# Fitting a helical minibinder to ribosomal protein bL9

Our target was bL9, a protein of the large ribosomal subunit, from bacteria of the phylum Pseudomonadota. Its binding site combined one face of a long helix with a neighboring patch of strands and loops.

The target sequence was: MQVILLENIHGLGQMGEEVAVKSGFGRNYLIPEGKALYATKDAKAKFEAQRAELEAKLAEARKEAEDFAKKFEEVSITLVRQSSETGQLFGSVKPQNIVDALAAKSIEIKRQNVQIGEPIKLVGEYEIKIVLHSDVTTSVKLNVERQSTVAIEA

The starting binder, 70 residues long, was: SREERELRELLRRMYRSDPEFALLLAIYEIREMAKSPELAERRIREVREAKGDEERFVSTYTRIILEAMQ

Co-folded model of the target and the binder:
């Protein structure tokens, strides 16, 4: 009988392979143990249809993330922070600061979407990576500016 | 999220239609998605342990799918 393996089985084949097995081995071990499917036309069709439905749902999610990523094109955010005379920040820029600044521009993301490689401890210009999905990334420009002396004294 | 909610609804429908077949498809997909055989076997063990508990199956498999898509 023909079966499709659901796991690697030594001496028989790899997961996803259609292999011929003795009928008793297939019916009394592989299939009841969940190690293989009948390679019948109906079982294959059901399997392929349900897999296609799941994969289509996942592709929709990826496409939505790609379309959302376009909102980040040419986006620039500015953080005004207290710093030393040399431009050293009194506290590093945190992912939540990026989330809040983007929210002010009507772009809603989660803290986990923001990737800051090295801690941002100086005024200046940076490019912040935003990971929206497994293969969907984008970036925003971040300007970290020194707070004015007048504002600091208040 | 909407994506997570819609995924949960799809997985719940598949599970209710045929729980044994839903488990077999999950095993196949986890092996296809995993970056290593060791990770795949860990995740497969989690979904097998959820056998017979619809909500646990749906929640576990949803998490695995979302993690694989990162």
């Amino acid at each position: 009988m023909q079966v499709i393996l659901l796991e690697n089985i030594h001496g028989l084949g790899q997961m996803g392979e259609e292999v011929a097995v003795k009928s008793g081995f297939g019916r009394n071990y592989l299939i009841p143990e969940g190690k293989a499917l009948y390679a019948t036309k109906d079982a294959k069709a059901k399997f392929e249809a349900q897999r296609a439905e799941l994969e289509a749902k996942l592709a929709e999610a990826r496409k939505e993330a790609e379309d959302f990523a376009k909102k980040f094109e040419e986006v620039s955010i500015t953080l005004v922070r207290q710093s030393s005379e040399t431009g050293q920040l009194f506290g590093s820029v945190k992912p939540q600061n990026i989330v809040d600044a983007l929210a002010a521009k009507s772009i809603e993301i989660k803290r986990q979407n923001v990737q800051i490689g090295e801690p941002i401890k100086l005024v200046g210009e940076y490019e912040i990576k935003i990971v929206l999905h497994s293969d969907v990334t984008t970036s925003v420009k971040l300007n970290v500016e020194r707070q004015s002396t007048v504002a600091i004294e208040a | 999220s909407r994506e997570e909610r819609e995924l949960r609804e799809l997985l719940r429908r598949m599970y209710r239609s045929d729980p044994e077949f839903a488990l077999l498809l999950a095993i196949y997909e986890i092996r296809e998605m995993a970056k290593s055989p060791e990770l795949a076997e860990r995740r497969i063990r989690e979904v097998r342990e959820a056998k017979g508990d619809e909500e646990r199956f749906v929640s576990t498999y949803t998490r695995i799918i979302l993690e694989a898509m990162q």

All structures and effects here came from a structure prediction model, so real binding may differ.

Picture the target's helix first. It offered the hydrophobic side chains F47, L54 and L58 among polar and charged ones, including K46, Q50, R51, E53, E55 and K57. The neighboring patch held L6, M15 and L37, while the target's H133 and S134 lay by the binder's C-terminal end. Each round made swaps in the binder and was compared with the baseline, the best design up to that point.

## Along the target's long helix

Round 1 combined D18Y and A68N. The binder's loop residue D18 had formed a salt bridge with target K46, and A68, on helix 4, had grazed target S134. The pair was expected to reduce affinity and was dropped. The model could not place this variant reliably, so there were no new contacts to explain why.

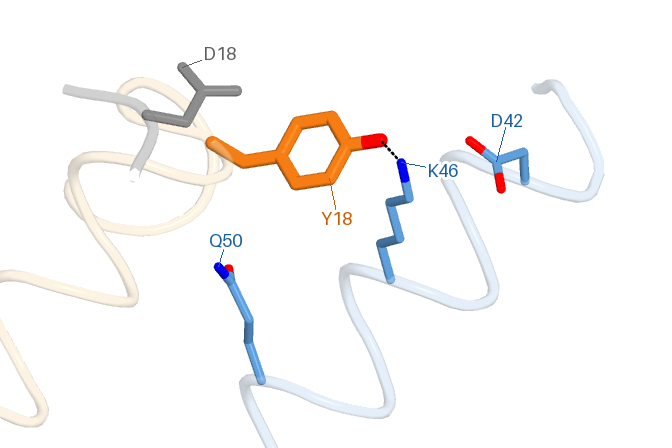
D18Y is shown near target D42, K46 and Q50, with the old side chain gray, the new one orange and target residues blue. These views use one predicted model apiece and draw its polar contacts as dashes; a bond that most other predictions lack is treated as absent in the text.

In round 2, R13N replaced a helix 1 arginine paired with target E53. Y28Q replaced a helix 2 tyrosine that lay against target L6, F47 and R51 and hydrogen-bonded to R51. Predicted affinity fell, and the baseline stood. No dependable pose emerged. Losing the ring's broad packing surface may have mattered, but the swaps could not be separated.

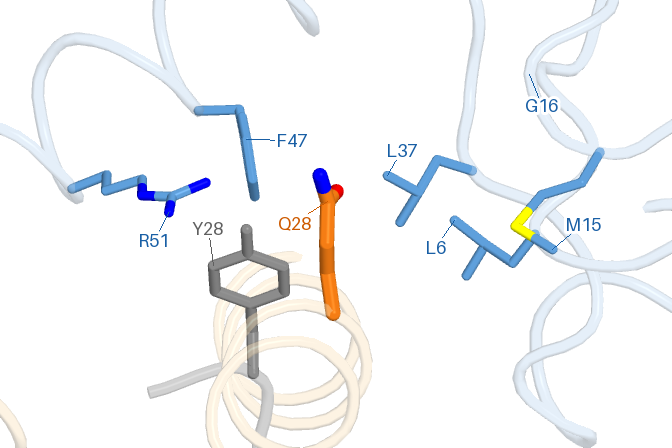
Y28Q is shown among target L6, M15, L37, F47 and R51.

Round 3 changed helix 2 with F21V and E29Y. F21 had rested against target K46, F47 and Q50, and E29 against target R51 and L54, near the similarly charged E55. These swaps were expected to enhance affinity, and both entered the baseline. V21 kept target K46 and F47, Y29 only brushed target L54, and the binder's M14 and D18 gained contacts, although its helix 4 lost target L58. Perhaps the smaller valine let the binder settle differently, though neither swap was tested alone.

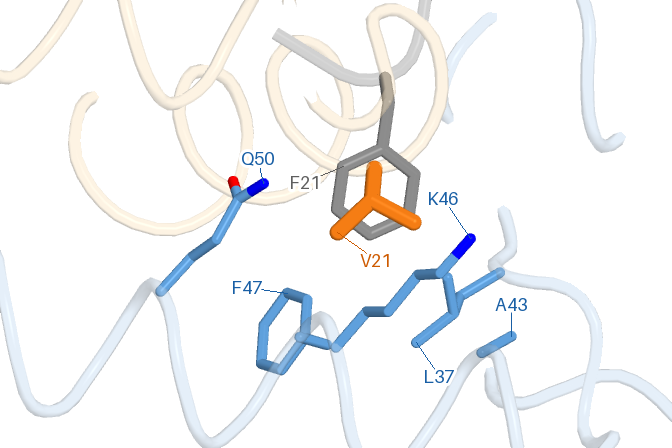
F21V is shown beside target L37, A43, K46, F47 and Q50.

Round 4 brought L10Q on helix 1 and Y61R on helix 4. L10 had nestled among target E53, L54 and K57, while Y61 had just reached L54. Affinity was expected to drop sharply, and neither swap was kept. The pose became uncertain. Placing polar and charged groups near a target leucine may have been costly, or the binder's own packing may have suffered.

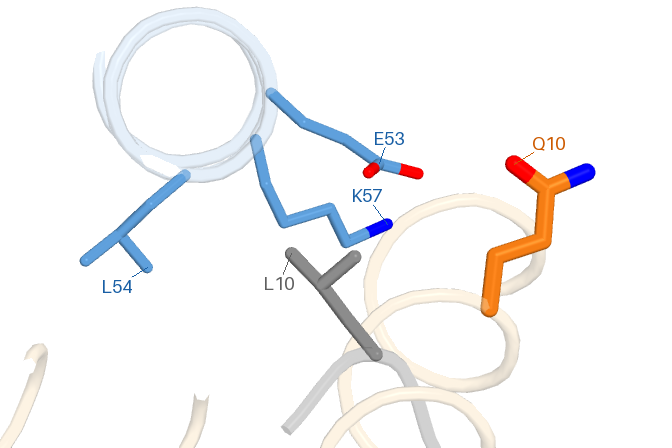
L10Q is laid onto the earlier design's pose, beside target E53, L54 and K57.

For round 5, the swaps were V21I and M69L. V21 had touched target K46 and F47, and M69, on helix 4, had met target H133 and hydrogen-bonded to S134. Expected affinity hardly moved, so the baseline stayed. I21 additionally reached target A43 and Q50. L69 preserved methionine's contacts, plausibly because those hydrogen bonds used its backbone.

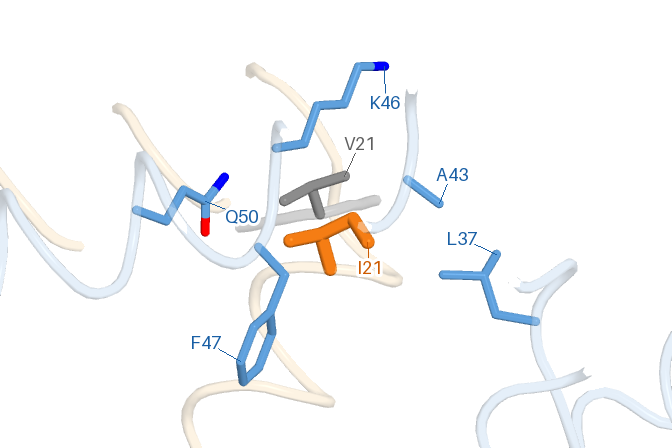
V21I is shown with target L37, A43, K46, F47 and Q50.

## The L6 and L37 patch and the helix beside it

Round 6 paired L24K with Q70T. On helix 2, L24 had covered target L6 and L37, while the terminal Q70 had skimmed target S134. The model predicted similar affinity, and the swaps were set aside. K24 kept target L6 and traded L37 for a hydrogen bond to the backbone of target I31, possibly an even exchange. T70 lightly touched target Q112.

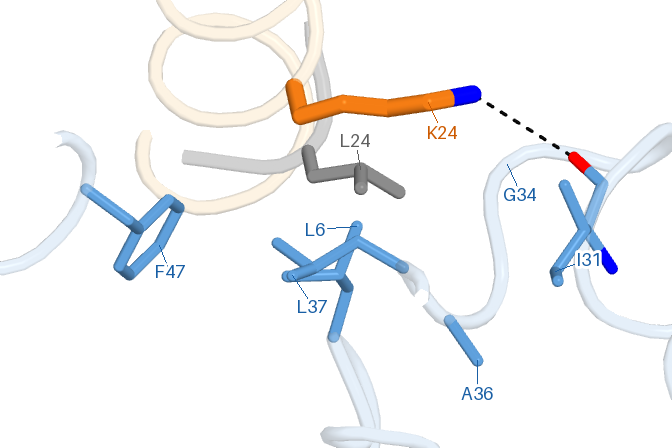
L24K is shown near target L6, I31, G34, L37 and F47.

Round 7 shortened side chains with E20D and Q70N. E20, on helix 2, had made no lasting target contact, and Q70 had only skimmed target S134. Enhanced affinity was predicted, and this became the baseline. D20 now lay against target L6 and L37, while the binder's L23 reached target L6 and its R48 reached target E7. N70 behaved much like Q70. The contacts suggested that the shorter aspartate let this face fit more closely.

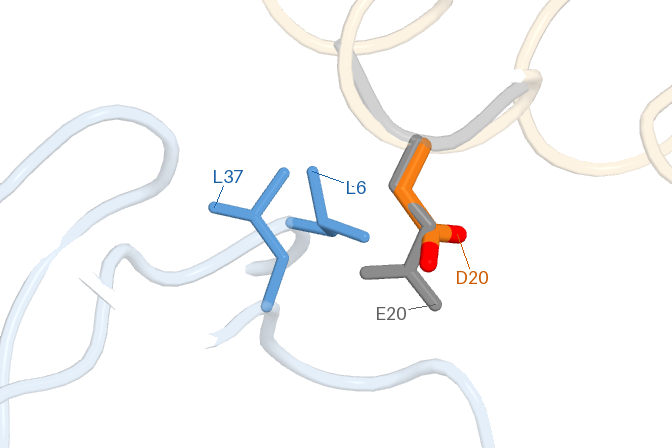
E20D is shown by target L6 and L37, with the old binder laid onto the new pose.

Round 8 put aromatic rings on helix 1 through E6Y and L10F. The binder's E6 had made a salt bridge to target K57, and L10 had contacted target E53, L54 and K57. This combination was expected to reduce affinity and was discarded. Y6 found no stable partner. F10 kept leucine's neighbors, but binder M14 lost target E53 and L54, so the ring may have crowded it.

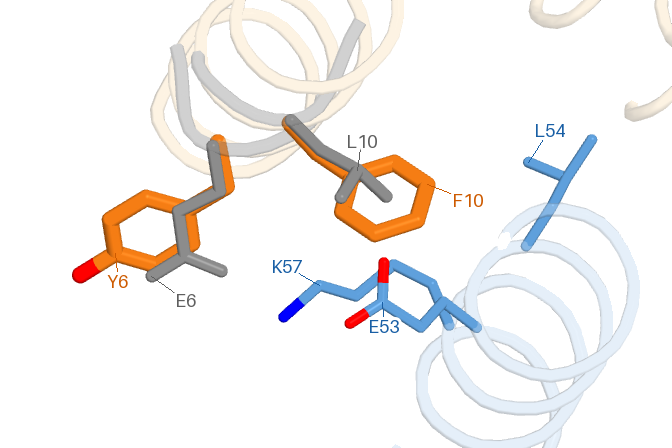
L10F and E6Y are shown opposite target E53, L54 and K57.

In round 9 came D20T and L25M, both on helix 2. D20 had touched target L6 and L37, and L25 had sat among target F47, Q50, R51 and L54. The prediction was for reduced affinity, leaving the baseline in place. T20 kept only target L37, M25 lost target L54, and the binder's L23 and I27 came away from target L6. Looser packing on both surfaces was a likely cause.

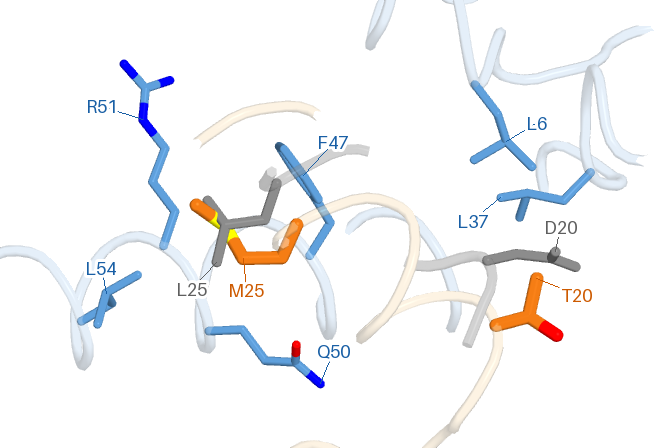
L25M and D20T are shown with target L6, L37, F47, Q50, R51 and L54.

## The charged flanks and the surface around Q50

Round 10 combined E3F with Y29E. E3, early in helix 1, had grazed target A61. In this baseline, Y29 had leaned on target L54 and E55 and hydrogen-bonded to E55. The swaps were expected to enhance affinity, and both were carried forward. F3 spread across target K57 and A61, while the restored E29 kept the packing but put like charges together. A ring can lie well along lysine's hydrocarbon stem, which may have outweighed that repulsion, although its contribution was not isolated.

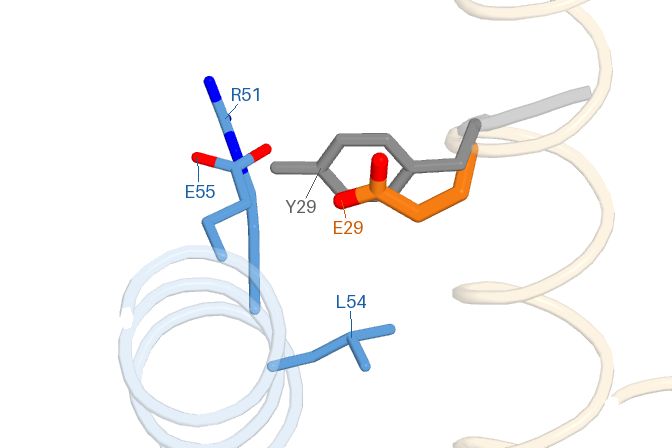
Y29E is shown beside target R51, L54 and E55.

Round 11 introduced M14Y and A68Y. M14, on helix 1, had contacted target Q50 and L54, and A68 had brushed target S134. Predicted affinity was essentially unchanged, as was the baseline. Y14 hydrogen-bonded to target E53 and the backbone of Q50 and L54, and Y68's backbone bonded to target S134. Meanwhile binder D18 lost target K46, so gains and losses may have cancelled.

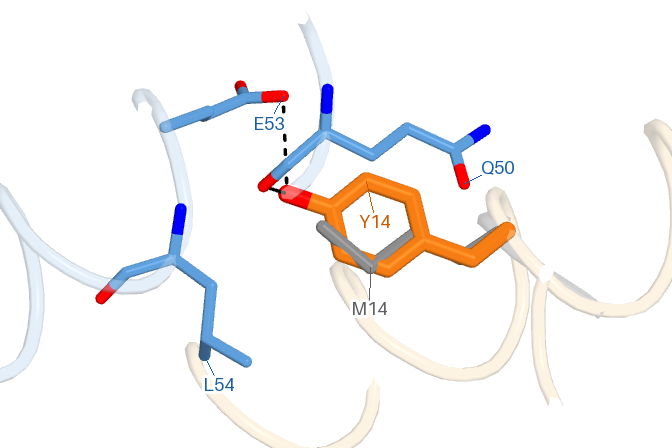
M14Y is shown against target Q50, E53 and L54.

Round 12 tried R13E and D20E. R13 had formed its salt bridge with target E53, and D20 had rested on target L6 and L37. Lower affinity was expected, and both swaps were dropped. E13 faced a like charge, E20 made no stable contact, and the binder's L23, R31 and I44 lost contacts with target L6 or M15. Because this mirrored round 7, the extra length at position 20 seemed the likelier cause.

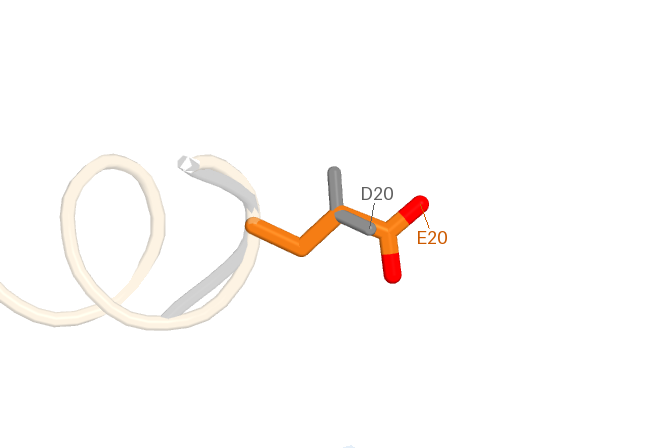
D20E is shown with the old binder laid onto the new pose and no target residue near enough to draw.

In round 13, M14F changed the methionine lying on target Q50 and L54, and R43Y changed a helix 3 residue with no regular target partner. Affinity was expected to stay about level, and neither was adopted. F14 touched target Q50 and E53, while Y43 remained unengaged. Position 14 apparently had room for a ring without needing one.

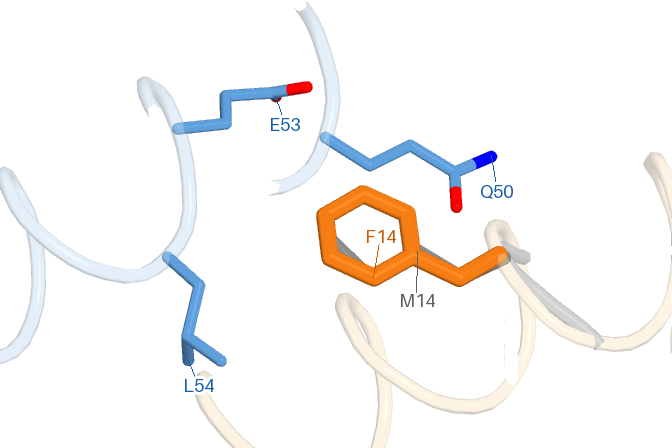
M14F is shown next to target Q50, E53 and L54.

Round 14 replaced arginines, through R13N and R48I. R13 had paired with target E53. R48, on helix 3, had lain against target E7 and hydrogen-bonded to the backbone of target L6. Together the swaps were expected to reduce affinity, so the arginines stayed. N13 lost contact, I48 scarcely reached target L6, and binder D20 slipped off that leucine. An isoleucine side chain cannot donate a hydrogen bond, which may have loosened this edge.

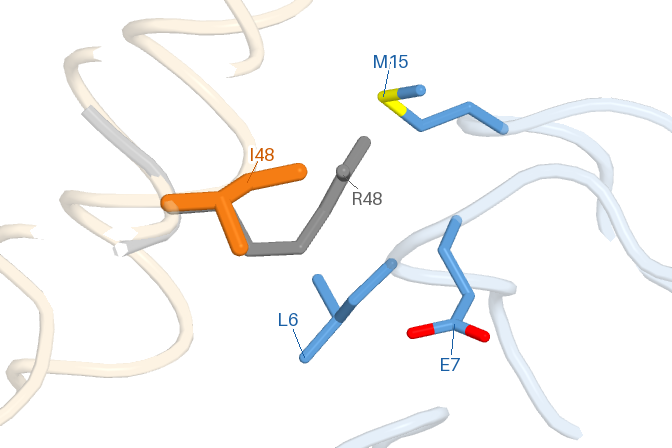
R48I is shown near target L6, E7 and M15.

Round 15 joined M14L to E32K. M14 had touched target Q50 and L54, whereas E32, on helix 2, had no persistent contact. No real change in affinity was predicted, and the baseline held. L14 kept target Q50, adding a backbone hydrogen bond, and K32 formed a salt bridge with target E55. Water competes for surface charges, which might explain why the new pairing brought no evident gain.

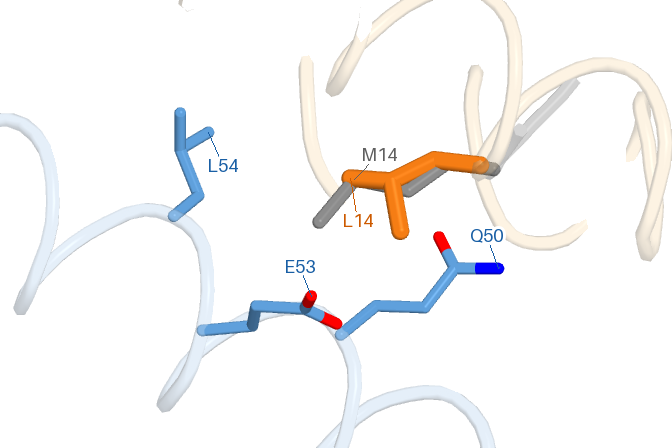
M14L is shown alongside target Q50, E53 and L54.

## The helix face from K46 to A61

Round 16 made the swaps D18N and V21I. D18 had held the salt bridge to target K46, and V21 had met target K46 and F47. Expected affinity remained comparable, and neither swap was retained. N18 let go of the target, but binder S17 hydrogen-bonded to K46 and I21 added target A43. That salt bridge therefore looked replaceable.

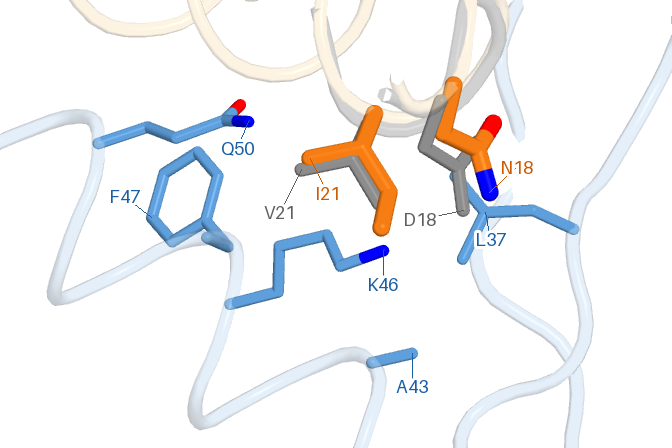
V21I and D18N are shown with target L37, A43, K46, F47 and Q50.

Round 17 coupled L10A with R13E. L10 had sat against target E53, L54 and K57, and R13 had paired with E53. The variant was expected to bind about as well as the baseline, which stayed. A10 touched only target K57, E13 had no steady partner, and binder E6 lost its salt bridge. Binder M14 gained target E53, but the contacts did not really explain why so much loss was tolerated.

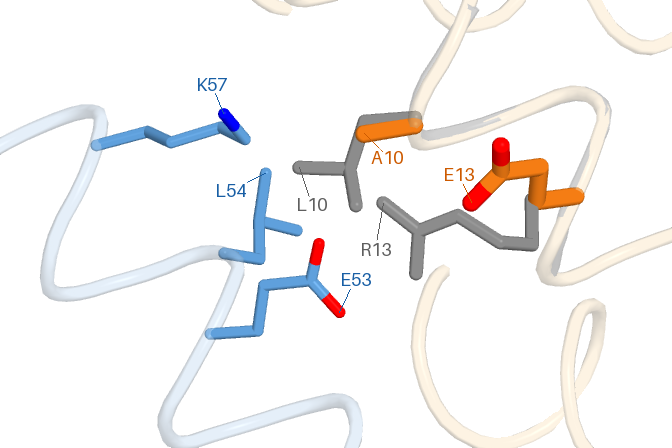
L10A and R13E are shown facing target E53, L54 and K57.

In round 18, F3L and V21I altered residues that had rested on target K57 and A61, and on target K46 and F47, respectively. The model anticipated little difference in affinity, and the baseline was kept. L3 held the same partners, and I21 again added target A43. A sizeable hydrophobic side chain seemed sufficient at position 3, whether aromatic or not.

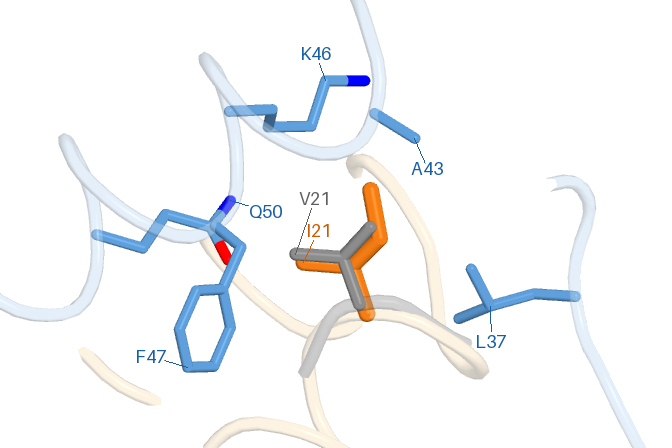
V21I is shown amid target L37, A43, K46, F47 and Q50.

## The interface as a whole

The best design overall came from round 10: SRFERELRELLRRMYRSDPDVALLLAIYEIREMAKSPELAERRIREVREAKGDEERFVSTYTRIILEAMN

It differed from the start by E3F, E20D, F21V and Q70N, with position 29 back at glutamate. Its interface was modelled with confidence, and its predicted affinity was far higher than that of the starting binder.

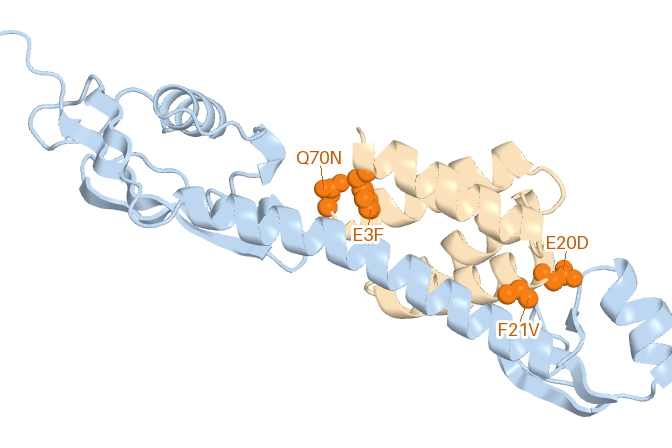
The final complex is shown with the target pale blue, the binder pale orange and the side chains that differ from the start as orange spheres.

So what did this target want? The predictions favored a largely hydrophobic helix 2, with binder V21, L25 and Y28 around target F47, and binder L23, L24 and I27 over target L6. They favored a short aspartate at position 20, valine or isoleucine at 21, and phenylalanine or leucine at 3. The best design also kept R48, which reached the backbone of target L6. Since swaps came in pairs, each individual preference remained an inference.

Elsewhere the predictions allowed latitude. Binder position 14 accepted methionine, leucine or a ring, position 24 tolerated lysine, and position 10 took leucine or alanine. Individual salt bridges along the target's helix appeared dispensable, and extra contacts did not reliably raise expected affinity.

The predictions disfavored variants with glutamate or threonine at 20, tyrosine at 18, or phenylalanine at 10, along with those that gave up L25, Y28 or R48. Above all, they argued against combining glutamine at 10 with arginine at 61, the binder positions that had flanked the target's hydrophobic L54.